# Reshaping a minibinder against a Bacillaceae thermonuclease family protein

The starting design is a helical minibinder of 91 residues that lies across the strands and adjoining loops of its target, a thermonuclease family protein from Bacillaceae.

Target sequence: MLDLYNYKSTILKVVDGDTFKIKLDLGFRFSHQTELRLLRIDTPEVKKYPGRYKYDEEIAIGKQISDWVRTRIEGREVELQTQLDENDKYGRVLAEVFYEQENGKWVNLNQEMLDLGFDKQIIQEKLESSTTIEIPA

Starting design: HDEDDEEFEGFDPDERELLRYERRRAERNGIDPAQYGPRQIIHALAIYESFLKQLLRKLRRDPKSSPERIRQLEELLERARRVRRKLRARQ

The predicted pose of the binder on its target:
Amino acid sequence: MLDLYNYKSTILKVVDGDTFKIKLDLGFRFSHQTELRLLRIDTPEVKKYPGRYKYDEEIAIGKQISDWVRTRIEGREVELQTQLDENDKYGRVLAEVFYEQENGKWVNLNQEMLDLGFDKQIIQEKLESSTTIEIPA
Amino acid sequence: HDEDDEEFEGFDPDERELLRYERRRAERNGIDPAQYGPRQIIHALAIYESFLKQLLRKLRRDPKSSPERIRQLEELLERARRVRRKLRARQ
């Protein structure tokens, strides 16, 4: 979208597959440290909070997805199409995340994860049907 | 001399920094800088200002917010407003 203002950001920590701690670059050496939630995707939980998951295997898969994300973006500069979360009073951002692969190609992380089926509902449906789930390297 | 100096005539150094930032953003997104003129910059700055205003509102409500961070955001917002106003006046 040509009208969106992209921000440079450093991913400080991958908390789980769809939630990161970031340093958002607002220009002129000014930054805002906050939490980022990925737009459009909800990954499986990485902890067994009651009512937040359906299957024990879902948690293990959530951890694998988190590791997959971490190897790609943690500690790196990314570009964000972002907006403030209106429901959060501390300035959390909702974002599409673009990162550079080793071949120099920029990739939308949100879309890549959706294409790979990393969404919680998809994972739960596969577990319910006893479908084998493999998280790529 | 920077080739930008004639294009940015009438803008203060801090305002020129913002304009260069916008040009780099356009380049990173694959937009030809020759196709990214004042109207596109005006629109992009309006979006940037909206984000800064919302962030300022949230930080001002939080008693743990740094007064220095708030002042820096206020300065960024004022700079964006000046640049957008100057660009509009030239249209």
């Amino acid at each position: 979208m040509l009208d969106l203002y992209n921000y440079k950001s450093t991913i400080l920590k991958v908390v789980d597959g769809d939630t990161f701690k970031i340093k958002l670059d607002l220009g002129f050496r000014f930054s805002h440290q906050t939490e980022l939630r990925l737009l459009r995707i909800d990954t499986p939980e990485v902890k067994k909070y009651p009512g937040r998951y359906k299957y024990d295997e879902e948690i293990a898969i959530g951890k694998q997805i988190s590791d997959w994300v971490r190897t790609r973006i943690e500690g790196r500069e990314v570009e964000l199409q972002t907006q403030l979360d209106e429901n959060d009073k501390y300035g959390r951002v909702l974002a599409e995340v673009f990162y550079e692969q080793e071949n120099g190609k920029w990739v939308n992380l949100n879309q890549e994860m959706l294409d790979l089926g990393f969404d919680k509902q998809i994972i739960q449906e596969k577990l319910e049907s006893s479908t084998t789930i493999e998280i790529p390297a | 001399h920077d080739e930008d100096d004639e294009e940015f005539e009438g803008f203060d150094p801090d305002e020129r920094e913002l304009l260069r930032y916008e040009r780099r953003r356009a380049e990173r997104n694959g937009i030809d800088p020759a196709q990214y003129g004042p109207r596109q910059i005006i629109h992009a700055l309006a979006i940037y200002e909206s984000f800064l205003k919302q962030l300022l509102r949230k930080l001002r409500r939080d008693p743990k917010s740094s007064p220095e961070r708030i002042r820096q955001l206020e300065e960024l917002l004022e700079r964006a407003r000046r640049v957008r106003r100057k660009l509009r006046a030239r249209q």

Binder helix 3 forms the middle of the interface, setting Tyr48 and Phe51 against a hydrophobic patch around target Tyr7 and Leu26. Helix 2 reaches from target Phe28 to Tyr5 and Glu79, while helix 4 covers target Phe28 and Phe30.

Each new design is made from the best so far, the incumbent, and compared with it. All structures are computational predictions, and all outcomes are calculated from their interfaces rather than measured.

## Tyr48His

This design ranks better than the start. Tyr48 rests against target Tyr5 and Tyr7 and hydrogen bonds to the backbone of target Leu26. Histidine keeps that bond, adds one to target Tyr7 and packs against Leu26 as well. A compact ring with two nitrogens seems well suited to reaching both polar partners. His48 is carried forward.

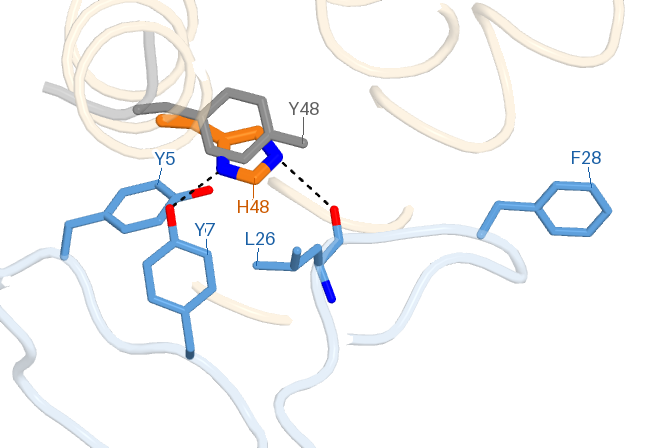
Tyr48His beside target Tyr5, Tyr7 and Leu26, with the old side chain gray, the new one orange and target residues blue. Dashes in these pictures mark polar contacts in a single prediction; the text follows the consensus of the predictions, so the two can differ.

## Leu76Met

Predicted binding is essentially unchanged. In the incumbent, Leu76 on helix 4 touches target Leu26 and Phe30, and methionine reaches the same residues. This surface apparently accepts more than one aliphatic shape. The incumbent keeps leucine.

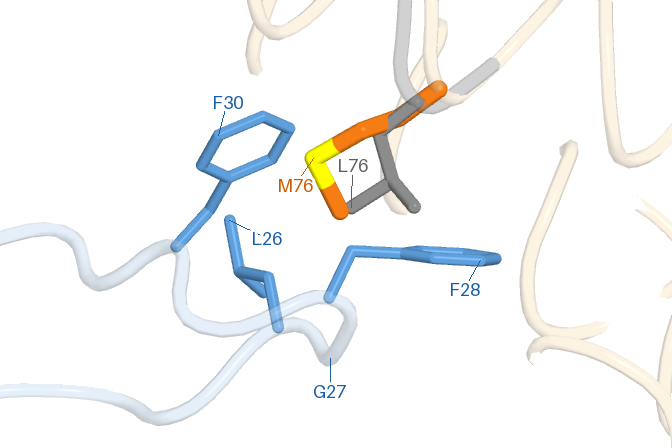
Leu76Met with target Leu26, Phe28 and Phe30.

## Arg69Tyr

Predicted affinity rises. Arg69, on helix 4, only grazes the target strand from Ser31 to Gln33. Tyrosine lies against target Phe30 and His32 and hydrogen bonds to the histidine, while binder Leu73 gains contact with target Phe30. A rigid ring with a polar tip probably complements this aromatic surface better than a flexible, charged chain. Tyr69 joins the incumbent.

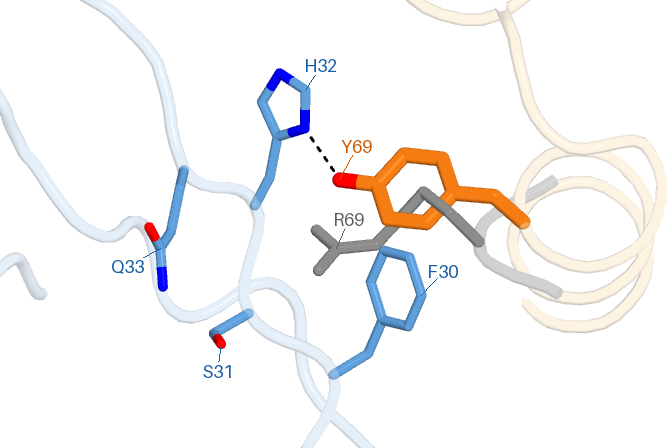
Arg69Tyr alongside target Phe30, Ser31, His32 and Gln33.

## Phe51Met

The mutation is computed to be unfavorable. From helix 3, Phe51 reaches into a hydrophobic cluster of target Tyr7, Leu24, Leu26, Leu84 and Val93. Of these, methionine retains only Tyr7 and Leu84. It is still nonpolar, but its narrow chain likely fills the site less completely than the ring. Phe51 stays.

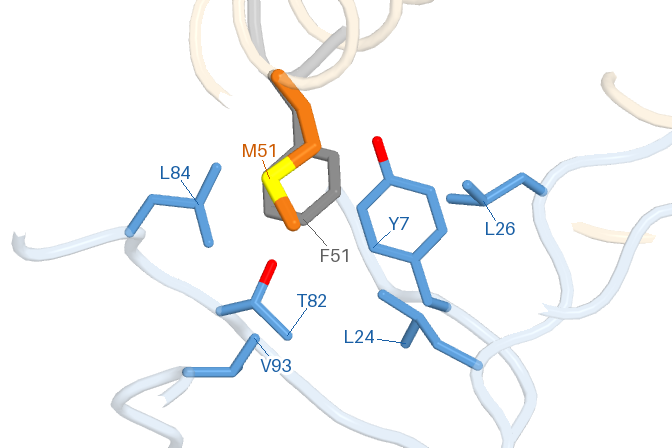
Phe51Met among target Tyr7, Leu24, Leu26, Leu84 and Val93.

## Arg28Glu + Leu76Pro

The pair ranks far worse and is discarded. Reversing the charge at binder position 28, on helix 2, trades a salt bridge with target Glu79 for one with target Lys8, but leaves the new carboxylate near the like charge of Glu79. Pro76 touches target Phe30 in place of Leu26 and Phe28, and it lacks the backbone amide hydrogen that a helix normally uses. Repulsion, helix strain or both could be responsible.

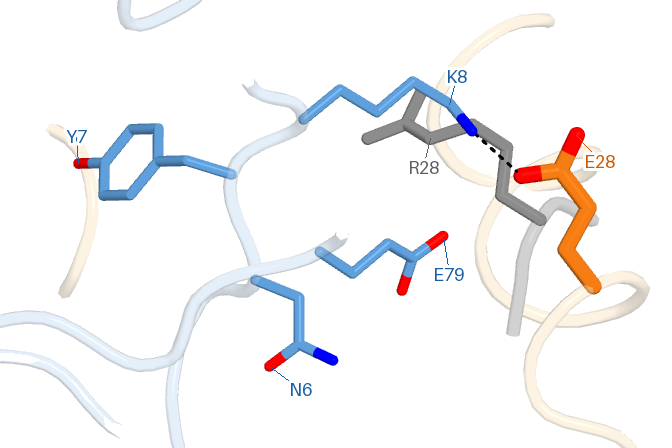
Arg28Glu near target Lys8 and Glu79.

## His48Met

Predicted affinity falls sharply, and the binder can no longer be placed reliably on the target. His48 packs among target Tyr5, Tyr7 and Leu26, hydrogen bonding to Tyr7 and the Leu26 backbone. Methionine cannot reproduce those bonds, which suggests that nonpolar bulk alone is insufficient here. The incumbent retains histidine.

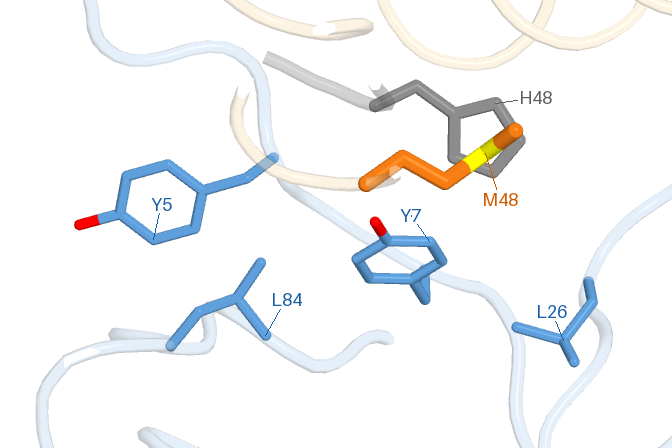
His48Met with target Tyr5, Tyr7 and Leu26.

## Leu18His + Tyr69Asp

Predicted binding is reduced. On helix 2, His18 meets target Phe28 as leucine does. Asp69, however, merely brushes target Phe30 and gives up the packing and hydrogen bond with target His32. Losing the tyrosine ring is the more visible cause, although a more polar residue at position 18 may contribute. Neither mutation is kept.

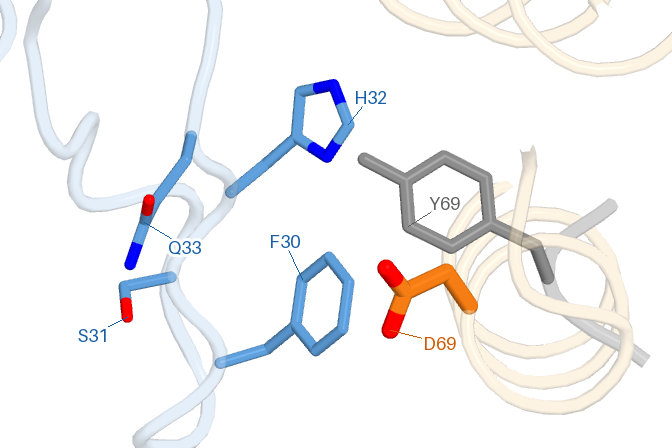
Tyr69Asp beside the target strand from Phe30 to Gln33.

## Phe51Leu + Leu55Arg + Leu73Ile

This combination is computed to be highly unfavorable, with no dependable bound arrangement. It shrinks binder residue 51, puts a charge where Leu55 meets target His32 and Leu84, and alters the branching of residue 73 against target Phe30. Together these may disrupt too much nonpolar packing, but their shares cannot be separated. The incumbent stands.

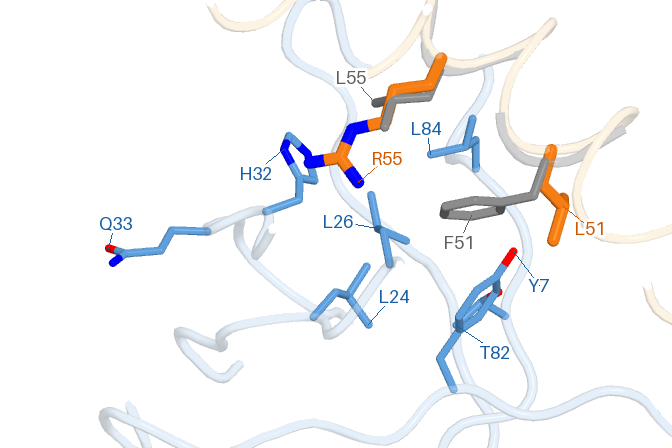
Phe51Leu and Leu55Arg laid onto the earlier design's pose, near target Tyr7, Leu26, His32 and Leu84.

## Leu76His

The design ranks worse and is set aside. Leu76 packs against target Leu26 and Phe28. Histidine instead touches target Gly27 and Phe30 and hydrogen bonds to the Leu26 backbone, while binder Leu18 also loses target Phe28. The new bond apparently fails to repay the lost hydrophobic contact and the cost of shielding a polar ring from water.

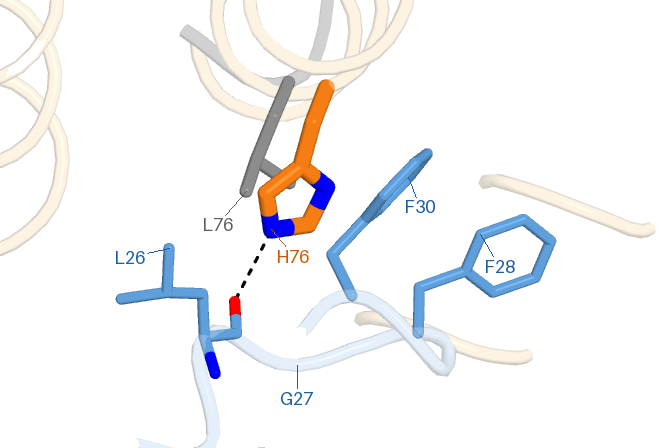
Leu76His with target Leu26, Gly27, Phe28 and Phe30.

## Phe51Leu

Predicted affinity falls. Of the target cluster surrounding Phe51, leucine reaches only Tyr7, and binder Lys58 loses its hydrogen bonds to the backbone of target Asp85 and Asp88. As with methionine, the smaller side chain seems to underfill the site in this setting. The incumbent is unchanged.

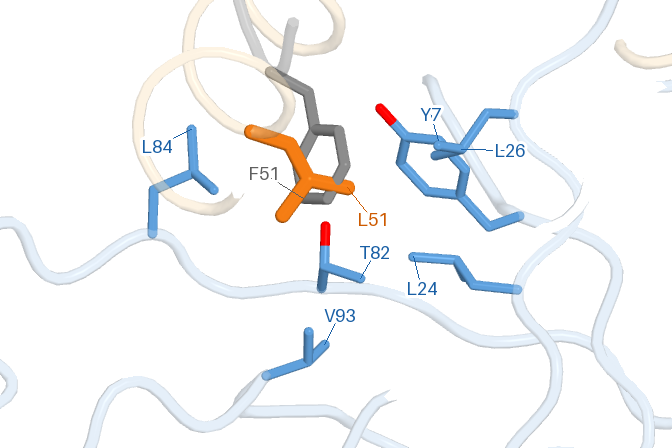
Phe51Leu among target Tyr7, Leu24, Leu26, Leu84 and Val93.

## Tyr21Trp + Leu76Ile

Predicted binding is improved. Tyr21, on helix 2, lies along target Asp25 to Gly27. Tryptophan occupies a different site, against target Tyr7, Lys8 and Glu79, with a hydrogen bond to the backbone of target Asn6. Ile76 keeps target Leu26 and Phe28 and adds Phe30, and binder Asp14 gains a salt bridge with target Arg29.

The broad indole and the fuller packing of helix 4 are both plausible sources of the gain. The two mutations enter the incumbent together.

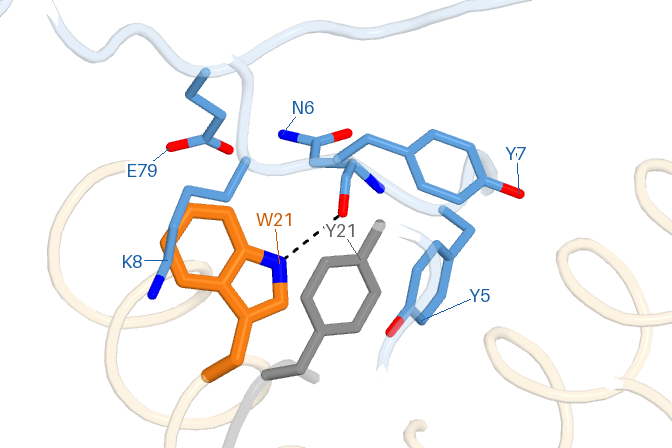
Tyr21Trp, with the old binder laid onto the new pose, near target Asn6, Tyr7, Lys8 and Glu79.

## Phe51Tyr + Lys58Arg + Gln72Leu

The design ranks far worse and is dropped. The local contacts do not explain so large a decline: Tyr51 keeps the phenylalanine's partners and adds target Tyr5, Arg58 still bonds to the target loop around Asp88, and Leu72 still meets target Phe30. A hydroxyl in a nonpolar site may be costly, as may the lost bond between binder Trp21 and target Asn6.

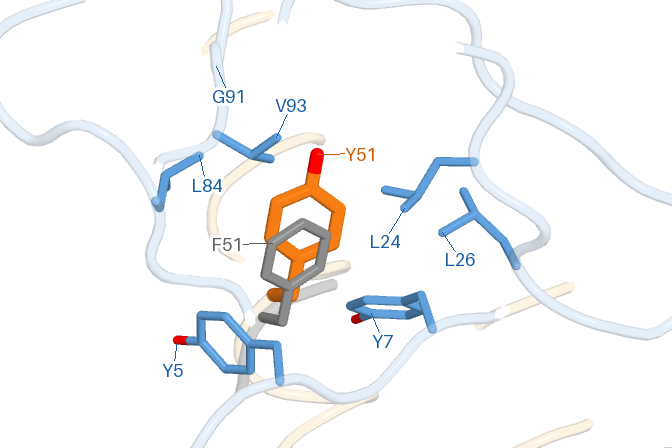
Phe51Tyr with target Tyr5, Tyr7, Leu24, Leu26, Leu84 and Val93.

## Glu15Pro + His48Arg + Phe51Thr

Predicted binding is greatly reduced, and no trustworthy complex emerges. Glu15 has only a glancing contact with target Phe28, but proline could disturb helix 2. On helix 3, a long cation replaces the hydrogen-bonding ring of His48, and a small polar residue replaces Phe51. Changing both central positions probably undermines docking around target Tyr7. None of the mutations is adopted.

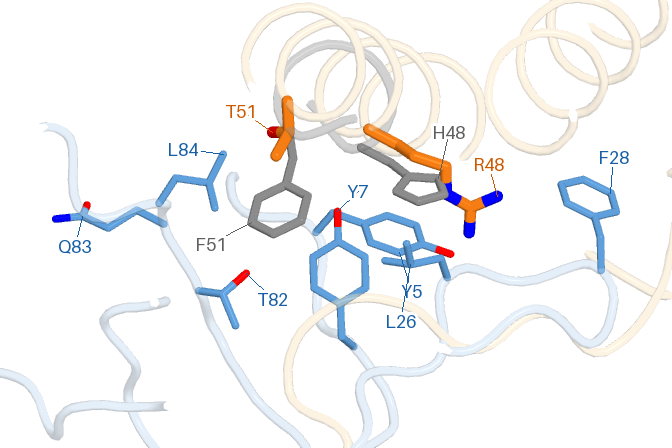
Phe51Thr and His48Arg laid onto the earlier design's pose, near target Tyr5, Tyr7, Leu26 and Leu84.

## Glu22Val + Ala34Glu + Ile76Leu

These mutations are computed to be unfavorable. Val22, on helix 2, loses the contact that glutamate makes with target Tyr5, perhaps because it is too short. Binder loop residue 34 has no lasting target contact in either form, and Leu76 keeps the partners of isoleucine. Binder Trp21 also leaves target Asn6 and Lys8 for Asp25 and Leu26, so the visible losses center on helix 2. The incumbent remains.

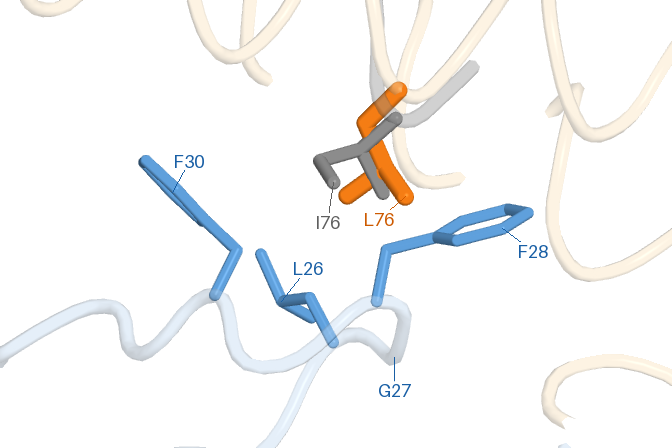
Ile76Leu against target Leu26, Phe28 and Phe30.

## Ala44Gly + Phe51Arg

Predicted affinity falls steeply. Arg51 hydrogen bonds to target Thr82 but loses target Leu24, Leu26 and Val93, and it brings a charge to a hydrophobic site. Binder residue 44 only skims target Tyr5 before and after, although glycine may loosen helix 3. Either effect could matter, and both mutations are left behind.

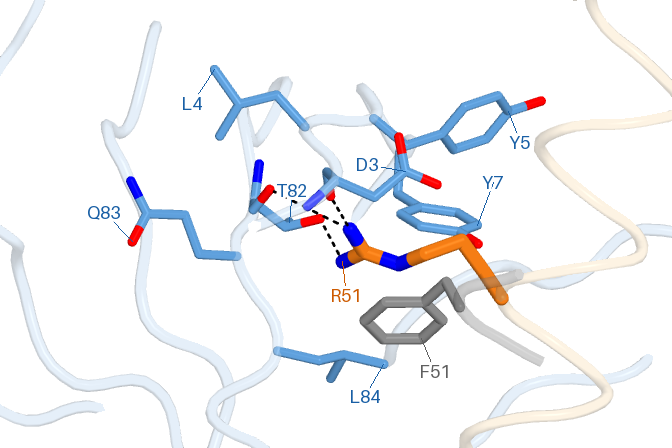
Phe51Arg near target Tyr7, Thr82 and Leu84.

## Asp14Leu + Glu22Met + Phe51Leu

This design ranks better and becomes the incumbent. Leu14 keeps the aspartate's contacts with target Phe28 and Arg29, while binder Glu17 takes over the salt bridge to that arginine. Met22, like glutamate, lies against target Tyr5. Helix 2 thus presents nonpolar side chains in place of acids to these aromatic rings.

Leu51 touches only target Tyr7 and Leu84. Since Phe51Leu alone ranks worse in an earlier background, the helix 2 mutations may outweigh its cost, or the altered interface may accommodate it better. Its presence here does not show that leucine is preferred.

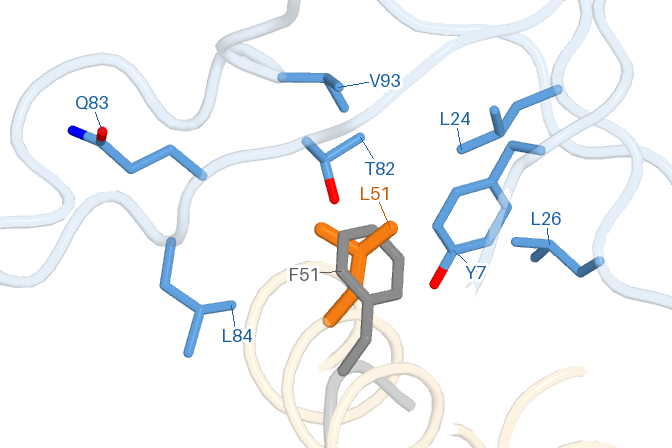
Phe51Leu with target Tyr7, Leu24, Leu26, Leu84 and Val93.

## Leu52Ile + Leu55Tyr

Predicted binding is reduced. Both helix 3 leucines touch target Leu26 in the incumbent. Ile52 makes no consistent target contact, while Tyr55 keeps target His32 but exchanges Leu26 for packing and a backbone hydrogen bond at target Gly91. Uncovering target Leu26 plausibly costs more than the new bond supplies. The leucines are retained.

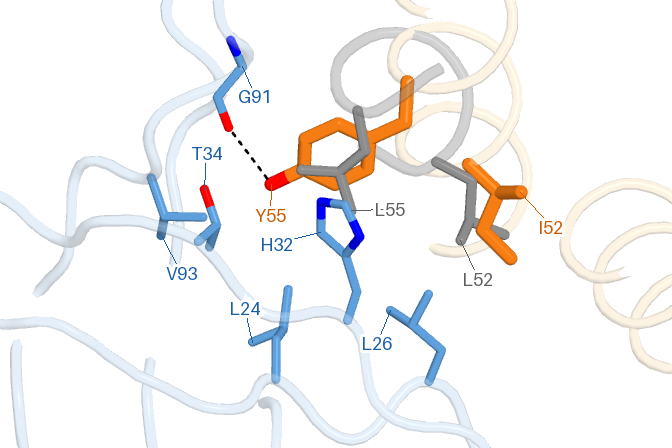
Leu55Tyr and Leu52Ile near target Leu26, His32 and Gly91.

## Tyr36Arg + Gln54Lys + Arg79Gln

The combination ranks far worse and is not kept. Direct contacts offer little explanation: binder loop residue 36 still grazes target Leu4, Lys54 loses packing on target Asp85 but keeps the backbone bond, and Gln79 still meets target Phe28. The effect may be indirect, since helix 2 loses both the Glu17 salt bridge to target Arg29 and the Trp21 bond to target Asn6.

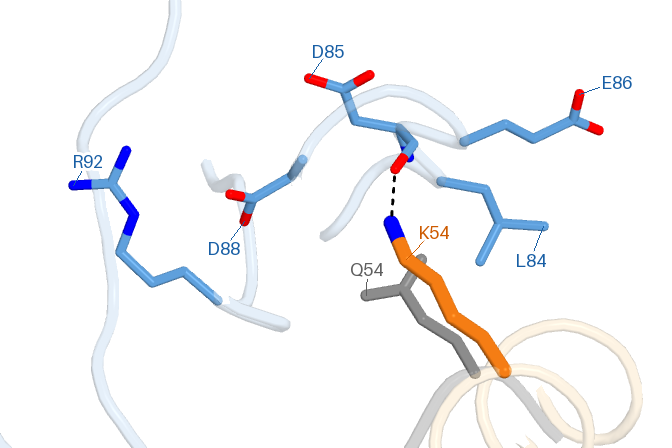
Gln54Lys beside target Leu84, Asp85, Glu86 and Asp88.

## Ala80Arg

The mutation is computed to be strongly unfavorable. Ala80, on helix 4, scarcely reaches target Phe28. Arginine hydrogen bonds to the backbone of target Leu26, but the binder shifts: Leu14 leaves target Arg29, and Trp21 leaves target Asn6 and Lys8. There is probably too little room for so long a side chain in the incumbent's orientation. Alanine stays.

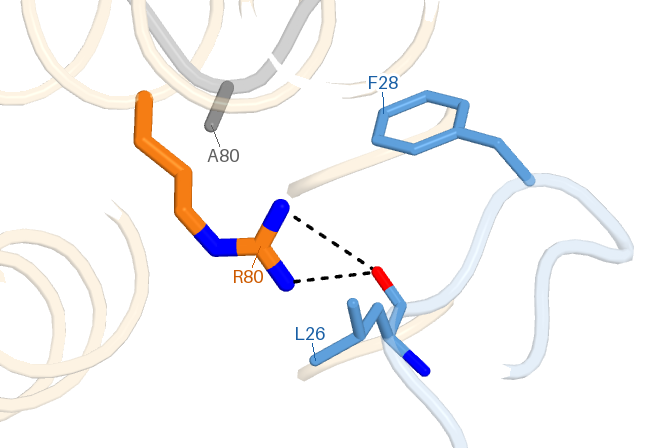
Ala80Arg with target Leu26 and Phe28.

## The resulting design

The best design overall carries Asp14Leu + Tyr21Trp + Glu22Met + Tyr48His + Phe51Leu + Arg69Tyr + Leu76Ile. It ranks far better than the start, and its interface is predicted with confidence.

Final design: HDEDDEEFEGFDPLERELLRWMRRRAERNGIDPAQYGPRQIIHALAIHESLLKQLLRKLRRDPKSSPEYIRQLEEILERARRVRRKLRARQ

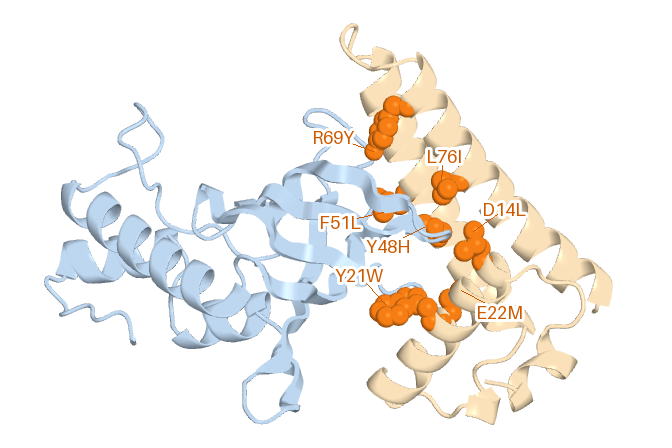
The whole final complex, with the target pale blue, the binder pale orange and side chains that differ from the start as orange spheres.

## What this target wants from a binder

The predictions favor broad hydrophobic coverage, anchored by rings that both pack and hydrogen bond. Single mutations give the clearest support to His48, between target Tyr7 and the Leu26 backbone, and Tyr69, against target Phe30 and His32. Binder position 51 favors a nonpolar side chain. Phenylalanine outranks leucine and methionine in direct comparisons, although the best design accommodates leucine. Position 76 favors an aliphatic residue facing target Phe28 and Phe30.

Combined mutations give more tentative support to Trp21 near target Asn6 and Lys8, to Leu14 and Met22 against target Phe28 and Tyr5, and to Leu52 and Leu55 over target Leu26. Complementary charges flank these contacts, with binder Glu17 and Arg28 meeting target Arg29 and Glu79.

The predictions argue against removing the hydrogen bonds at binder position 48, placing polar or charged groups at 51, 55 or 76, and putting a long side chain such as arginine at 80. Proline and glycine in the interface helices are also suspect, though neither is tested alone. A new hydrogen bond is expected to help most when the surrounding hydrophobic packing is preserved.